# Substitutions in a nanobody against 5-hydroxyisourate hydrolase

A histidine, whose ring can both hydrogen-bond and pack, sits on a strand of the target, 5-hydroxyisourate hydrolase. The site continues along that strand and onto a neighbouring loop. All structures and binding outcomes here come from computational prediction, not measurement.

Target sequence: MADGYLTTHVLDTAQGCPAAGLRIDLYRIEGESRSHLATMATNDDGRTDAPILPKEAFAVGEYELVFAAGAYLDACDTPPEAPRFLNIIPIRFGISDAEAHYHVPLLLSPFSYSTYRGS

Starting nanobody: EVQLVESGGGLVQPGGSLRLSCAASGFSISDYNMGWFRQAPGQEREFVALIDPVDGSTDYEDSAKGRFTISRDNAKNTVYLQMNSLKPEDTGVYFCAASQYYDGKEELYKYWGQGTQVTVSS

The two are predicted to dock like this:
Amino acid sequence: MADGYLTTHVLDTAQGCPAAGLRIDLYRIEGESRSHLATMATNDDGRTDAPILPKEAFAVGEYELVFAAGAYLDACDTPPEAPRFLNIIPIRFGISDAEAHYHVPLLLSPFSYSTYRGS
Amino acid sequence: EVQLVESGGGLVQPGGSLRLSCAASGFSISDYNMGWFRQAPGQEREFVALIDPVDGSTDYEDSAKGRFTISRDNAKNTVYLQMNSLKPEDTGVYFCAASQYYDGKEELYKYWGQGTQVTVSS
């Protein structure tokens, strides 16, 4: 039906490397509710081993990627904070083209992050 | 090496109950959507139930609603399917499976057990 799919990638910009072992959850957003769709962790290349939203489930709509940045930073011996400045990073975005590949990566450091629509 | 091992199948009369267990090894069920599928002789394998690792949400095939309950015990790394009010049409091989996706589509499931036979007959 739809030929599109969603991928993500996490780079640790403070260490200059992929962020491995970082948990990512994907949600579908409908009004004020959200429905959990997938749970993955990044591999050694900072990517998921499969699309986080595969073509079999790909649809136009509003979504949210939720990155467990704090747990990743804790595992890296980053100086502790209570609470961490960046702990859980939600990124909400829309998919409007059911035929397109969407890539929504995270560039992460302890005090900053960026996202964009890549390719 | 990943394994899913089902148990608890058997012969039961209509209206009876069975509890299936699925012991997982080689991965943590707390990171996966766990599901049950069944296959009757000569038919395609069909979705029965699934449970989400994040919020514990469940979904069921229409004929299973109100009769079957999926549950998990993360400490034992084990998933259960409680089947009540069993009917002859519930007869089949029941498979445990694991997916990274909250979806009942068979092609999205990564790991599969070998199955346990459930026979509902008078």

Numbering runs sequentially along each chain, not by an antibody scheme, and all substitutions are in the binder.

At the start, binder Asp31 in CDR1 forms a salt bridge with target Arg23, while Asp52 and Val54 in CDR2 meet target His36. In CDR3, Gln100 and Tyr102 pair with the target strand's backbone, Tyr101 lies between strand and loop, and Lys105 and Leu108 reach target Glu56. Each mutant is made from, and compared with, the best design so far, called the incumbent.

## Mutant 1

Q: What do Tyr101Met and Glu107His, both in CDR3, do together?

A: They are predicted to be very damaging. Tyr101 packs against target Ala38, Met40 and Pro54 and hydrogen-bonds to the backbone of target Pro51, whereas Glu107 only grazes target Glu56. The mutant cannot be placed reliably, and this pair alone cannot show which substitution is responsible.

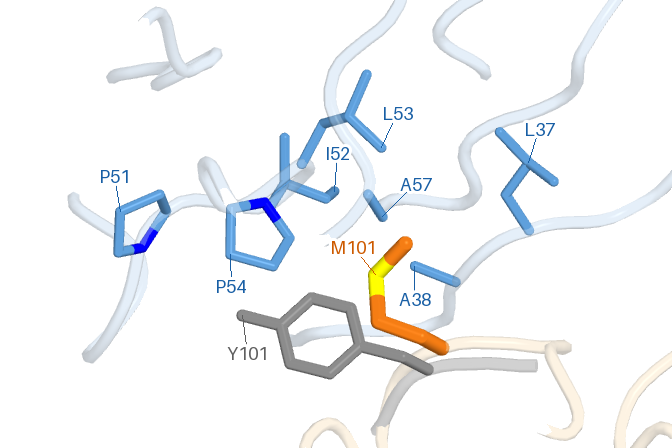
Tyr101Met, with the old side chain gray, the new one orange and target residues, including Ala38, Pro51 and Pro54, blue. These views use one predicted model apiece and draw its polar contacts as dashes; the text counts only contacts that most of the models share.

## Mutant 2

Q: How does Tyr101Glu fare with Leu108Phe?

A: By the model, this mutant is far less likely to bind. Leu108 originally rests on target Glu56, but no dependable structure shows the new contacts. Putting a charge into the tyrosine's largely nonpolar seat is plausibly costly.

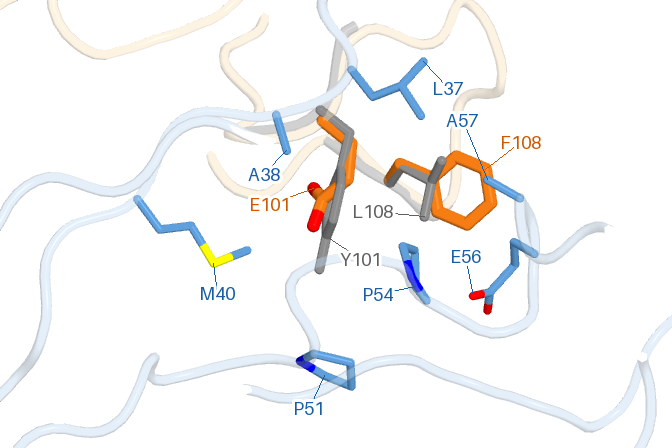
Tyr101Glu and Leu108Phe, overlaid on the incumbent's pose, near target Met40, Pro54 and Glu56.

## Mutant 3

Q: What follows when Gln100Gly removes a CDR3 side chain?

A: The predicted effect is negative. The main-chain hydrogen bond with target Thr39 survives, as it needs no side chain, but packing on target Met40 disappears. That loss, perhaps with glycine's added flexibility, may account for the result.

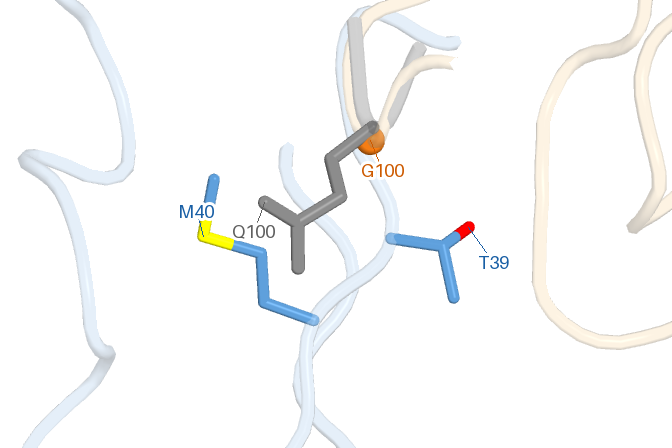
Gln100Gly beside target Thr39 and Met40.

## Mutant 4

Q: What comes of Asp55Ser in CDR2 with Tyr101Arg?

A: The pair is predicted to destabilize the complex greatly. Asp55 only brushes target His36 in the incumbent, and the mutant has no convincing docked arrangement. Arginine has a flat end group, but its charge and flexibility probably make it a poor stand-in for tyrosine.

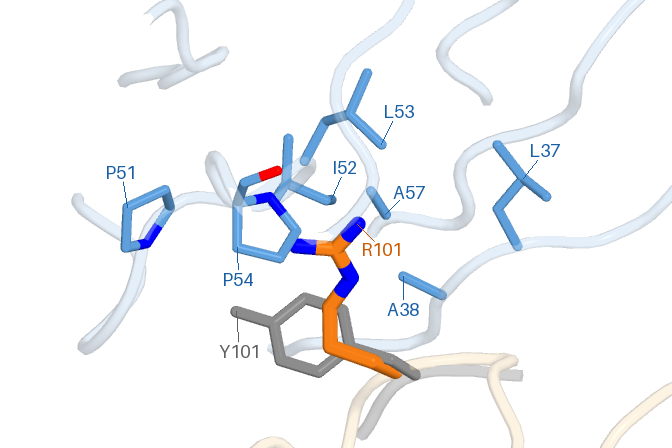
Tyr101Arg, overlaid on the incumbent's pose, near target Ala38, Pro51 and Pro54.

## Mutant 5

Q: What is the effect of Asn33Phe in CDR1 with Asp52Asn?

A: They are predicted to be tolerated, with no real change, so the incumbent stays. Asn33 has no lasting contact, while phenylalanine lies along target His36, Leu37, Ala38 and Thr39. Asn52 bonds to and packs on target His36, as aspartate does. Extra contact evidently need not improve a design.

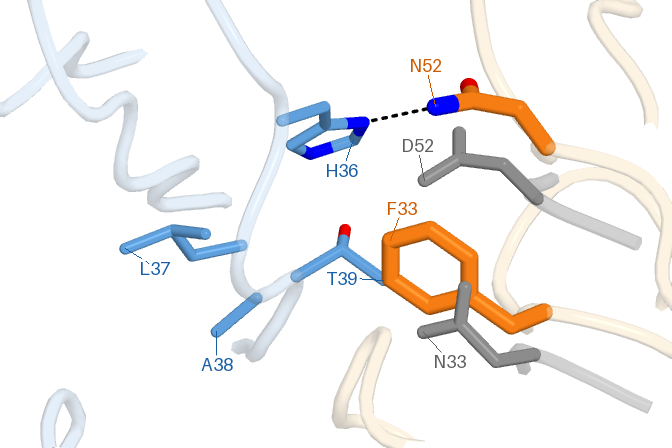
Asn33Phe and Asp52Asn along the target strand from His36 to Thr39.

## Mutant 6

Q: How do Tyr102Glu and Asp103Gly in CDR3 compare with the incumbent?

A: They are predicted to be damaging. Glu102 retains the backbone pairing and packing with target Leu37, and Gly103 gives up only a faint touch on target Ala57. These contacts do not explain the decline.

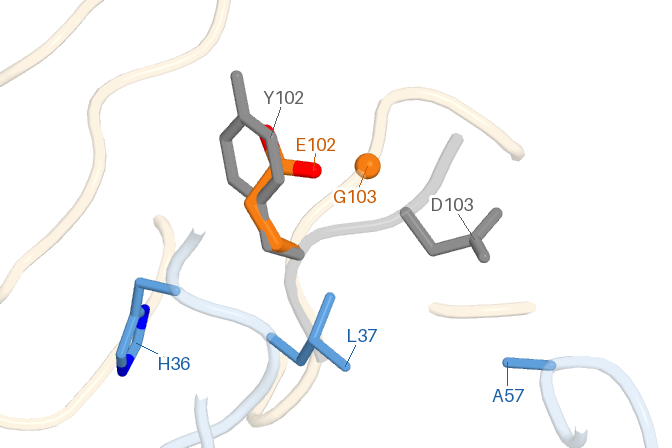
Tyr102Glu and Asp103Gly with target His36, Leu37 and Ala57.

## Mutant 7

Q: What does Gln100Thr do?

A: It makes the nanobody less likely to bind, by the model. Threonine keeps both the backbone bond with target Thr39 and the packing on target Met40, so no lost contact accounts for this. Branching close to the backbone may suit the position poorly.

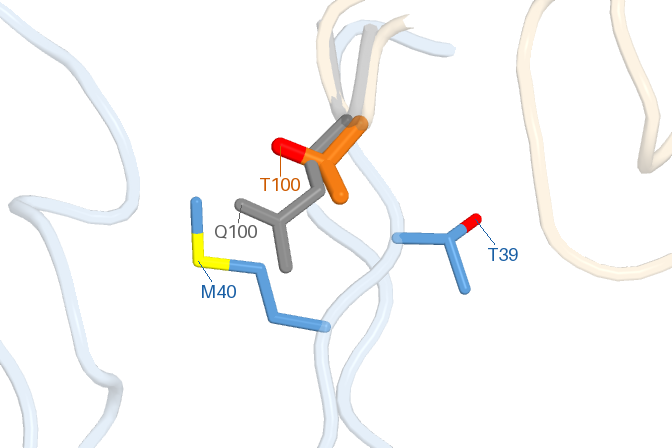
Gln100Thr beside target Thr39 and Met40.

## Mutant 8

Q: What happens with Tyr101Met alone?

A: The predicted effect is strongly negative. The nanobody has no reliable placement, so this substitution suffices for a setback like that of mutant 1. Methionine is hydrophobic but lacks the ring and hydroxyl, which suggests that nonpolar character alone cannot bridge the target's strand and loop.

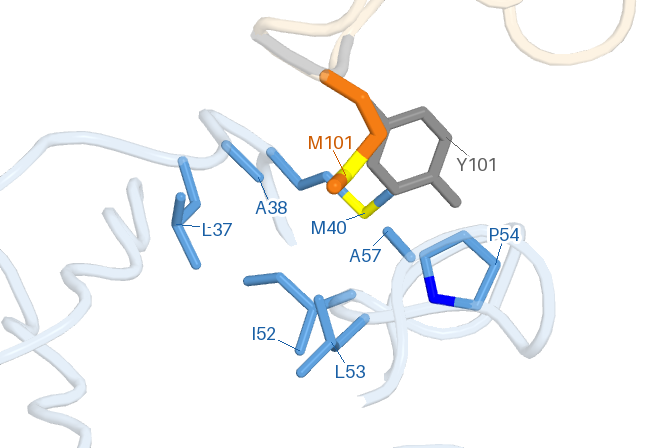
Tyr101Met among target Leu37, Ala38, Met40 and Pro54.

## Mutant 9

Q: How does Tyr101Ile do alongside Lys105Tyr?

A: The combination is predicted to be severely damaging. It replaces both the ring at 101 and the lysine that bonds to the backbone of target Glu56. With no trustworthy structure, the new contacts are unknown, and the two effects cannot be separated.

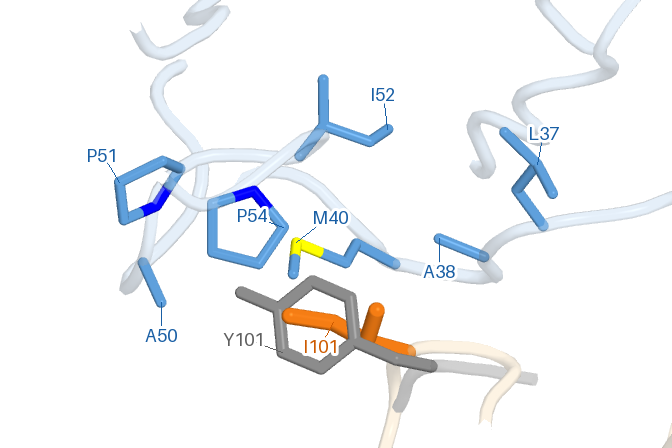
Tyr101Ile, overlaid on the incumbent's pose, near target Ala38, Met40 and Pro54.

## Mutant 10

Q: What results from Val54His with Tyr101Lys?

A: Binding becomes far less likely, by the model. Val54 packs on target His36 in the incumbent, but the mutant's position is uncertain. Given mutant 8, losing the tyrosine is the likelier cause.

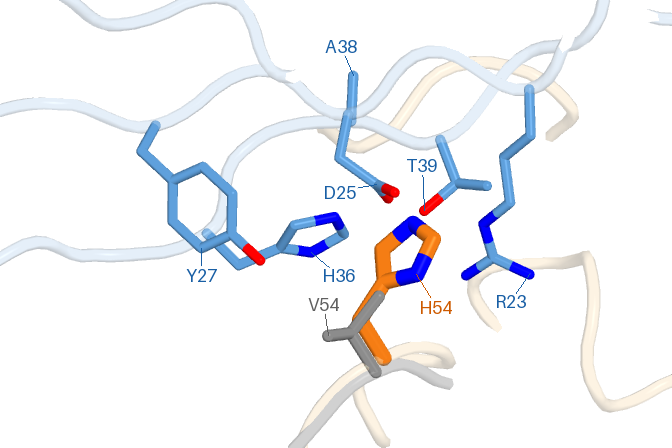
Val54His, overlaid on the incumbent's pose, near target Asp25, Tyr27 and His36.

## Mutant 11

Q: What happens with Asp52Asn alone?

A: It is predicted to stabilize the complex, and this mutant becomes the incumbent. Asn52 keeps the hydrogen bond and packing with target His36 and also bonds to that residue's backbone. An amide can donate hydrogen bonds where a carboxylate only accepts, which may explain the gain. Binder Lys105 also gains packing on target Glu56. In mutant 5, Phe33 apparently offsets the benefit.

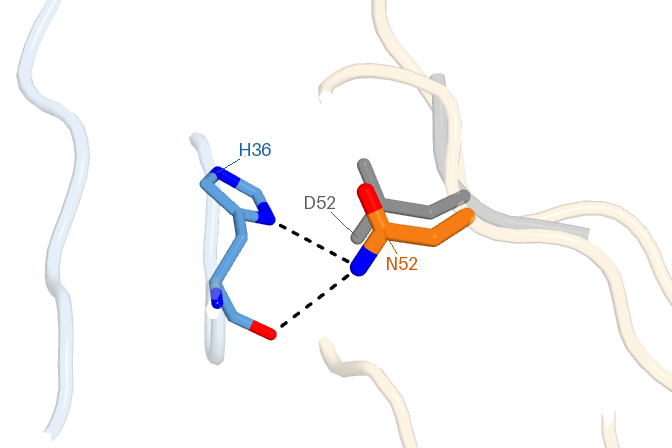
Asp52Asn beside target His36.

## Mutant 12

Q: With Asn52 in place, what do Val54Ile and Gln100Asn do?

A: The predicted effect is neutral, and neither is kept. Isoleucine packs on target His36 as valine does. Asn100 preserves glutamine's contacts and adds a hydrogen bond to the backbone of target Thr39, while Tyr101 gains packing on target Ala38. These additions bring no clear benefit here.

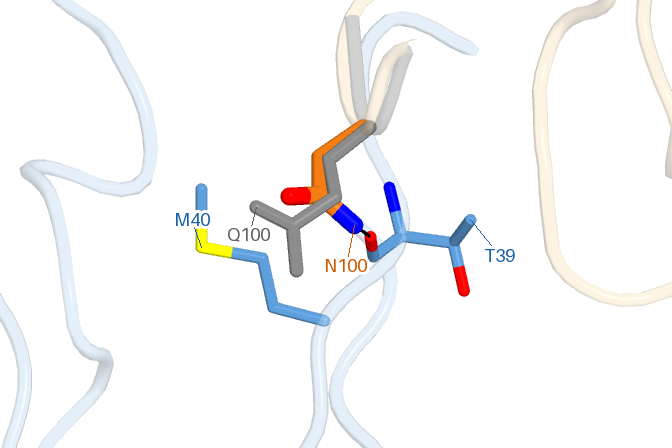
Gln100Asn beside target Thr39 and Met40.

## Mutant 13

Q: What if Gln100Asn is paired with Pro53Val in CDR2?

A: The pair is predicted to be advantageous, and both join Asn52 in the incumbent. Valine packs on target Thr39, which proline hardly reaches. Asn100 again adds its bond, and Tyr101 its packing. The gain comes despite losing the Asp31 salt bridge to target Arg23 and the Asn52 bond to the backbone of target His36. Comparison with mutant 12 points toward Val53, but does not isolate it.

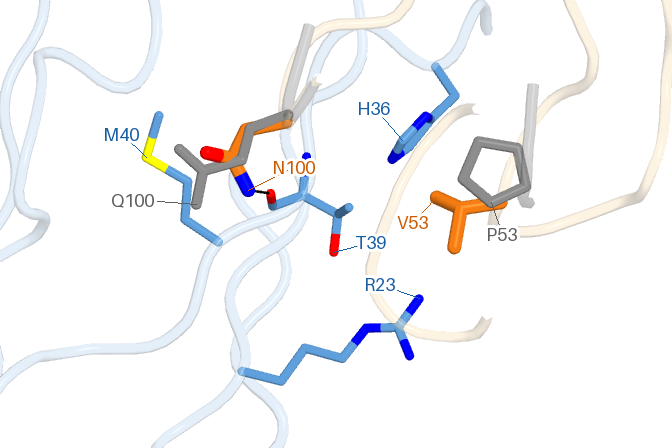
Gln100Asn and Pro53Val with target Arg23, His36, Thr39 and Met40.

## Mutant 14

Q: How do the adjacent substitutions Tyr101Ile and Tyr102His fare?

A: They are predicted to destabilize the complex severely. His102 maintains the contacts with target Leu37, but of the tyrosine's partners Ile101 keeps only target Pro54. Asn100 also loses its backbone pairing with target Thr39. New bonds from Asn33 and Asn52 to the target strand's backbone do not compensate. Isoleucine is probably too short to span the site.

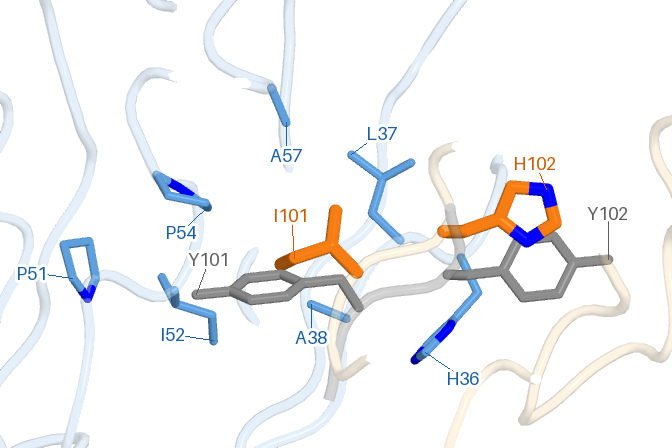
Tyr101Ile and Tyr102His near target Leu37, Ala38, Pro51 and Pro54.

## Mutant 15

Q: What is the outcome of Val54Gln with Tyr101Met?

A: The predicted effect is strongly negative. Gln54 stays on target His36 and adds a hydrogen bond to target Tyr27, but Val53 leaves target Thr39. Met101 shifts toward target Leu37, Leu53 and Ala57, keeping target Pro54 while abandoning target Ala38, Met40 and Pro51. That shift is the probable cost.

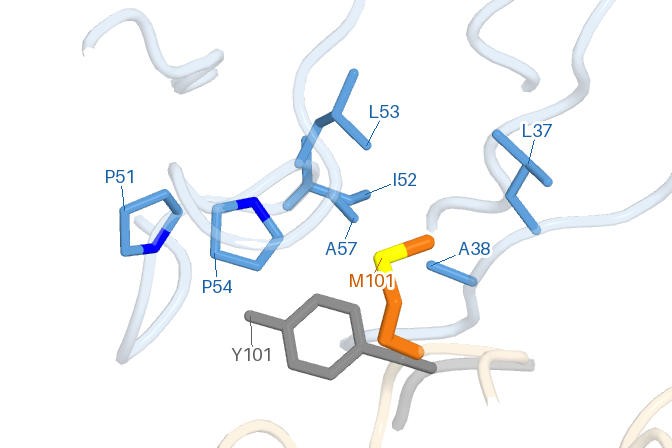
Tyr101Met among target Leu37, Leu53, Pro54 and Ala57.

## Mutant 16

Q: What about Val54Met with Tyr101Trp?

A: This mutant is less likely to bind, by the model. Met54 touches target Asp25 as well as His36. Tryptophan keeps the tyrosine's packing, adds target Ala50, and bonds to the target backbone at Ile52 instead of Pro51, while Leu108 loses a contact with target Pro54. An aromatic hydrogen-bond donor may partly mimic tyrosine, which would fit a milder decline than in the other mutants at 101.

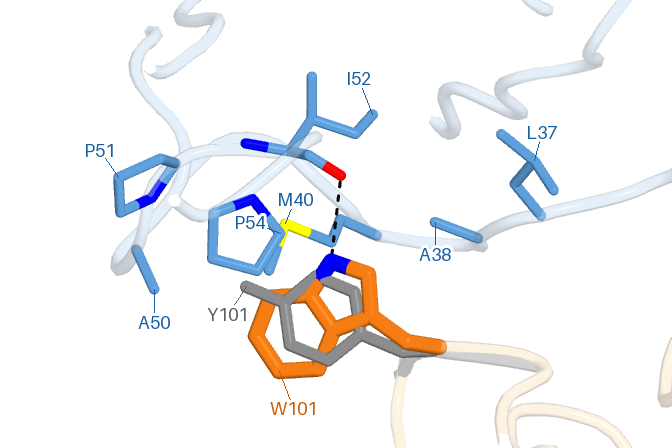
Tyr101Trp among target Ala38, Met40, Ala50, Ile52 and Pro54.

## Mutant 17

Q: What does Val54Ile do by itself?

A: It is predicted to be tolerated, without gain, so valine stays. Either side chain packs on target His36, and the extra carbon finds no new partner.

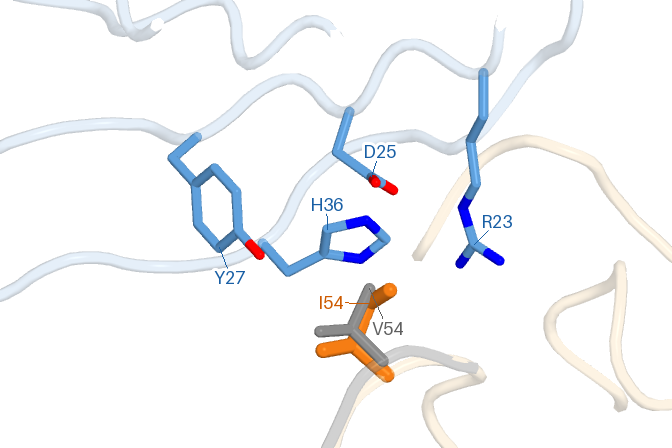
Val54Ile near target Arg23, Asp25, Tyr27 and His36.

## Mutant 18

Q: What follows from Leu108Phe and Tyr109Phe in CDR3?

A: The predicted effect is positive, and both are carried forward. Phe108 packs on target Pro54 and Glu56, as leucine does, while position 109 has no lasting target contact either way. Lys105 loses its bond to the backbone of target Glu56. A ring at 108 might fit the loop better, or Phe109 might help shape CDR3, but the contacts do not settle the cause.

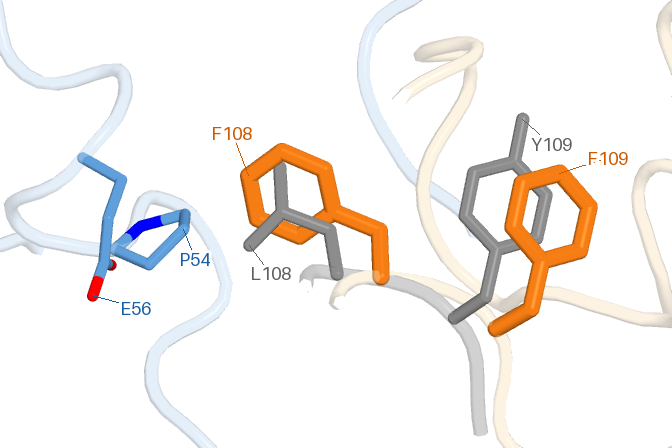
Leu108Phe and Tyr109Phe with target Pro54 and Glu56.

## The resulting design and what the target wants

Mutant 18 is the best design overall, carrying Asp52Asn, Pro53Val, Gln100Asn, Leu108Phe and Tyr109Phe. By the model, it is far more likely to bind than the starting nanobody, and its interface is predicted with confidence.

Final sequence: EVQLVESGGGLVQPGGSLRLSCAASGFSISDYNMGWFRQAPGQEREFVALINVVDGSTDYEDSAKGRFTISRDNAKNTVYLQMNSLKPEDTGVYFCAASNYYDGKEEFFKYWGQGTQVTVSS

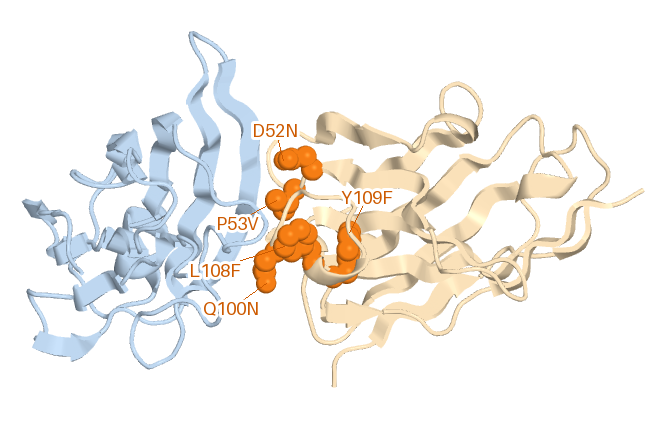
The whole final complex, with the target pale blue, the binder pale orange and side chains that differ from the start as orange spheres.

Above all, the predictions favor tyrosine at binder position 101, packed on target Ala38, Met40 and Pro54 and bonded to the backbone of target Pro51. On either side, Asn100 and Tyr102 pair with the target backbone at Thr39 and Leu37, and position 100 does best with an amide side chain that reaches target Met40.

In CDR2, they favor a neutral amide at 52 and a small aliphatic residue at 54 against target His36, with Val53 on target Thr39. Phe108 covers target Pro54 and Glu56, though like Val53 it is supported only as part of a pair. In the final model, Ser30 hydrogen-bonds to target Arg23, and the Asp31 salt bridge is present again.

The predictions argue against replacing Tyr101, especially with charged or aliphatic residues, against glycine or threonine at 100, and against combining Glu102 with Gly103. They show no reward for simply adding bulk at 33 or 54.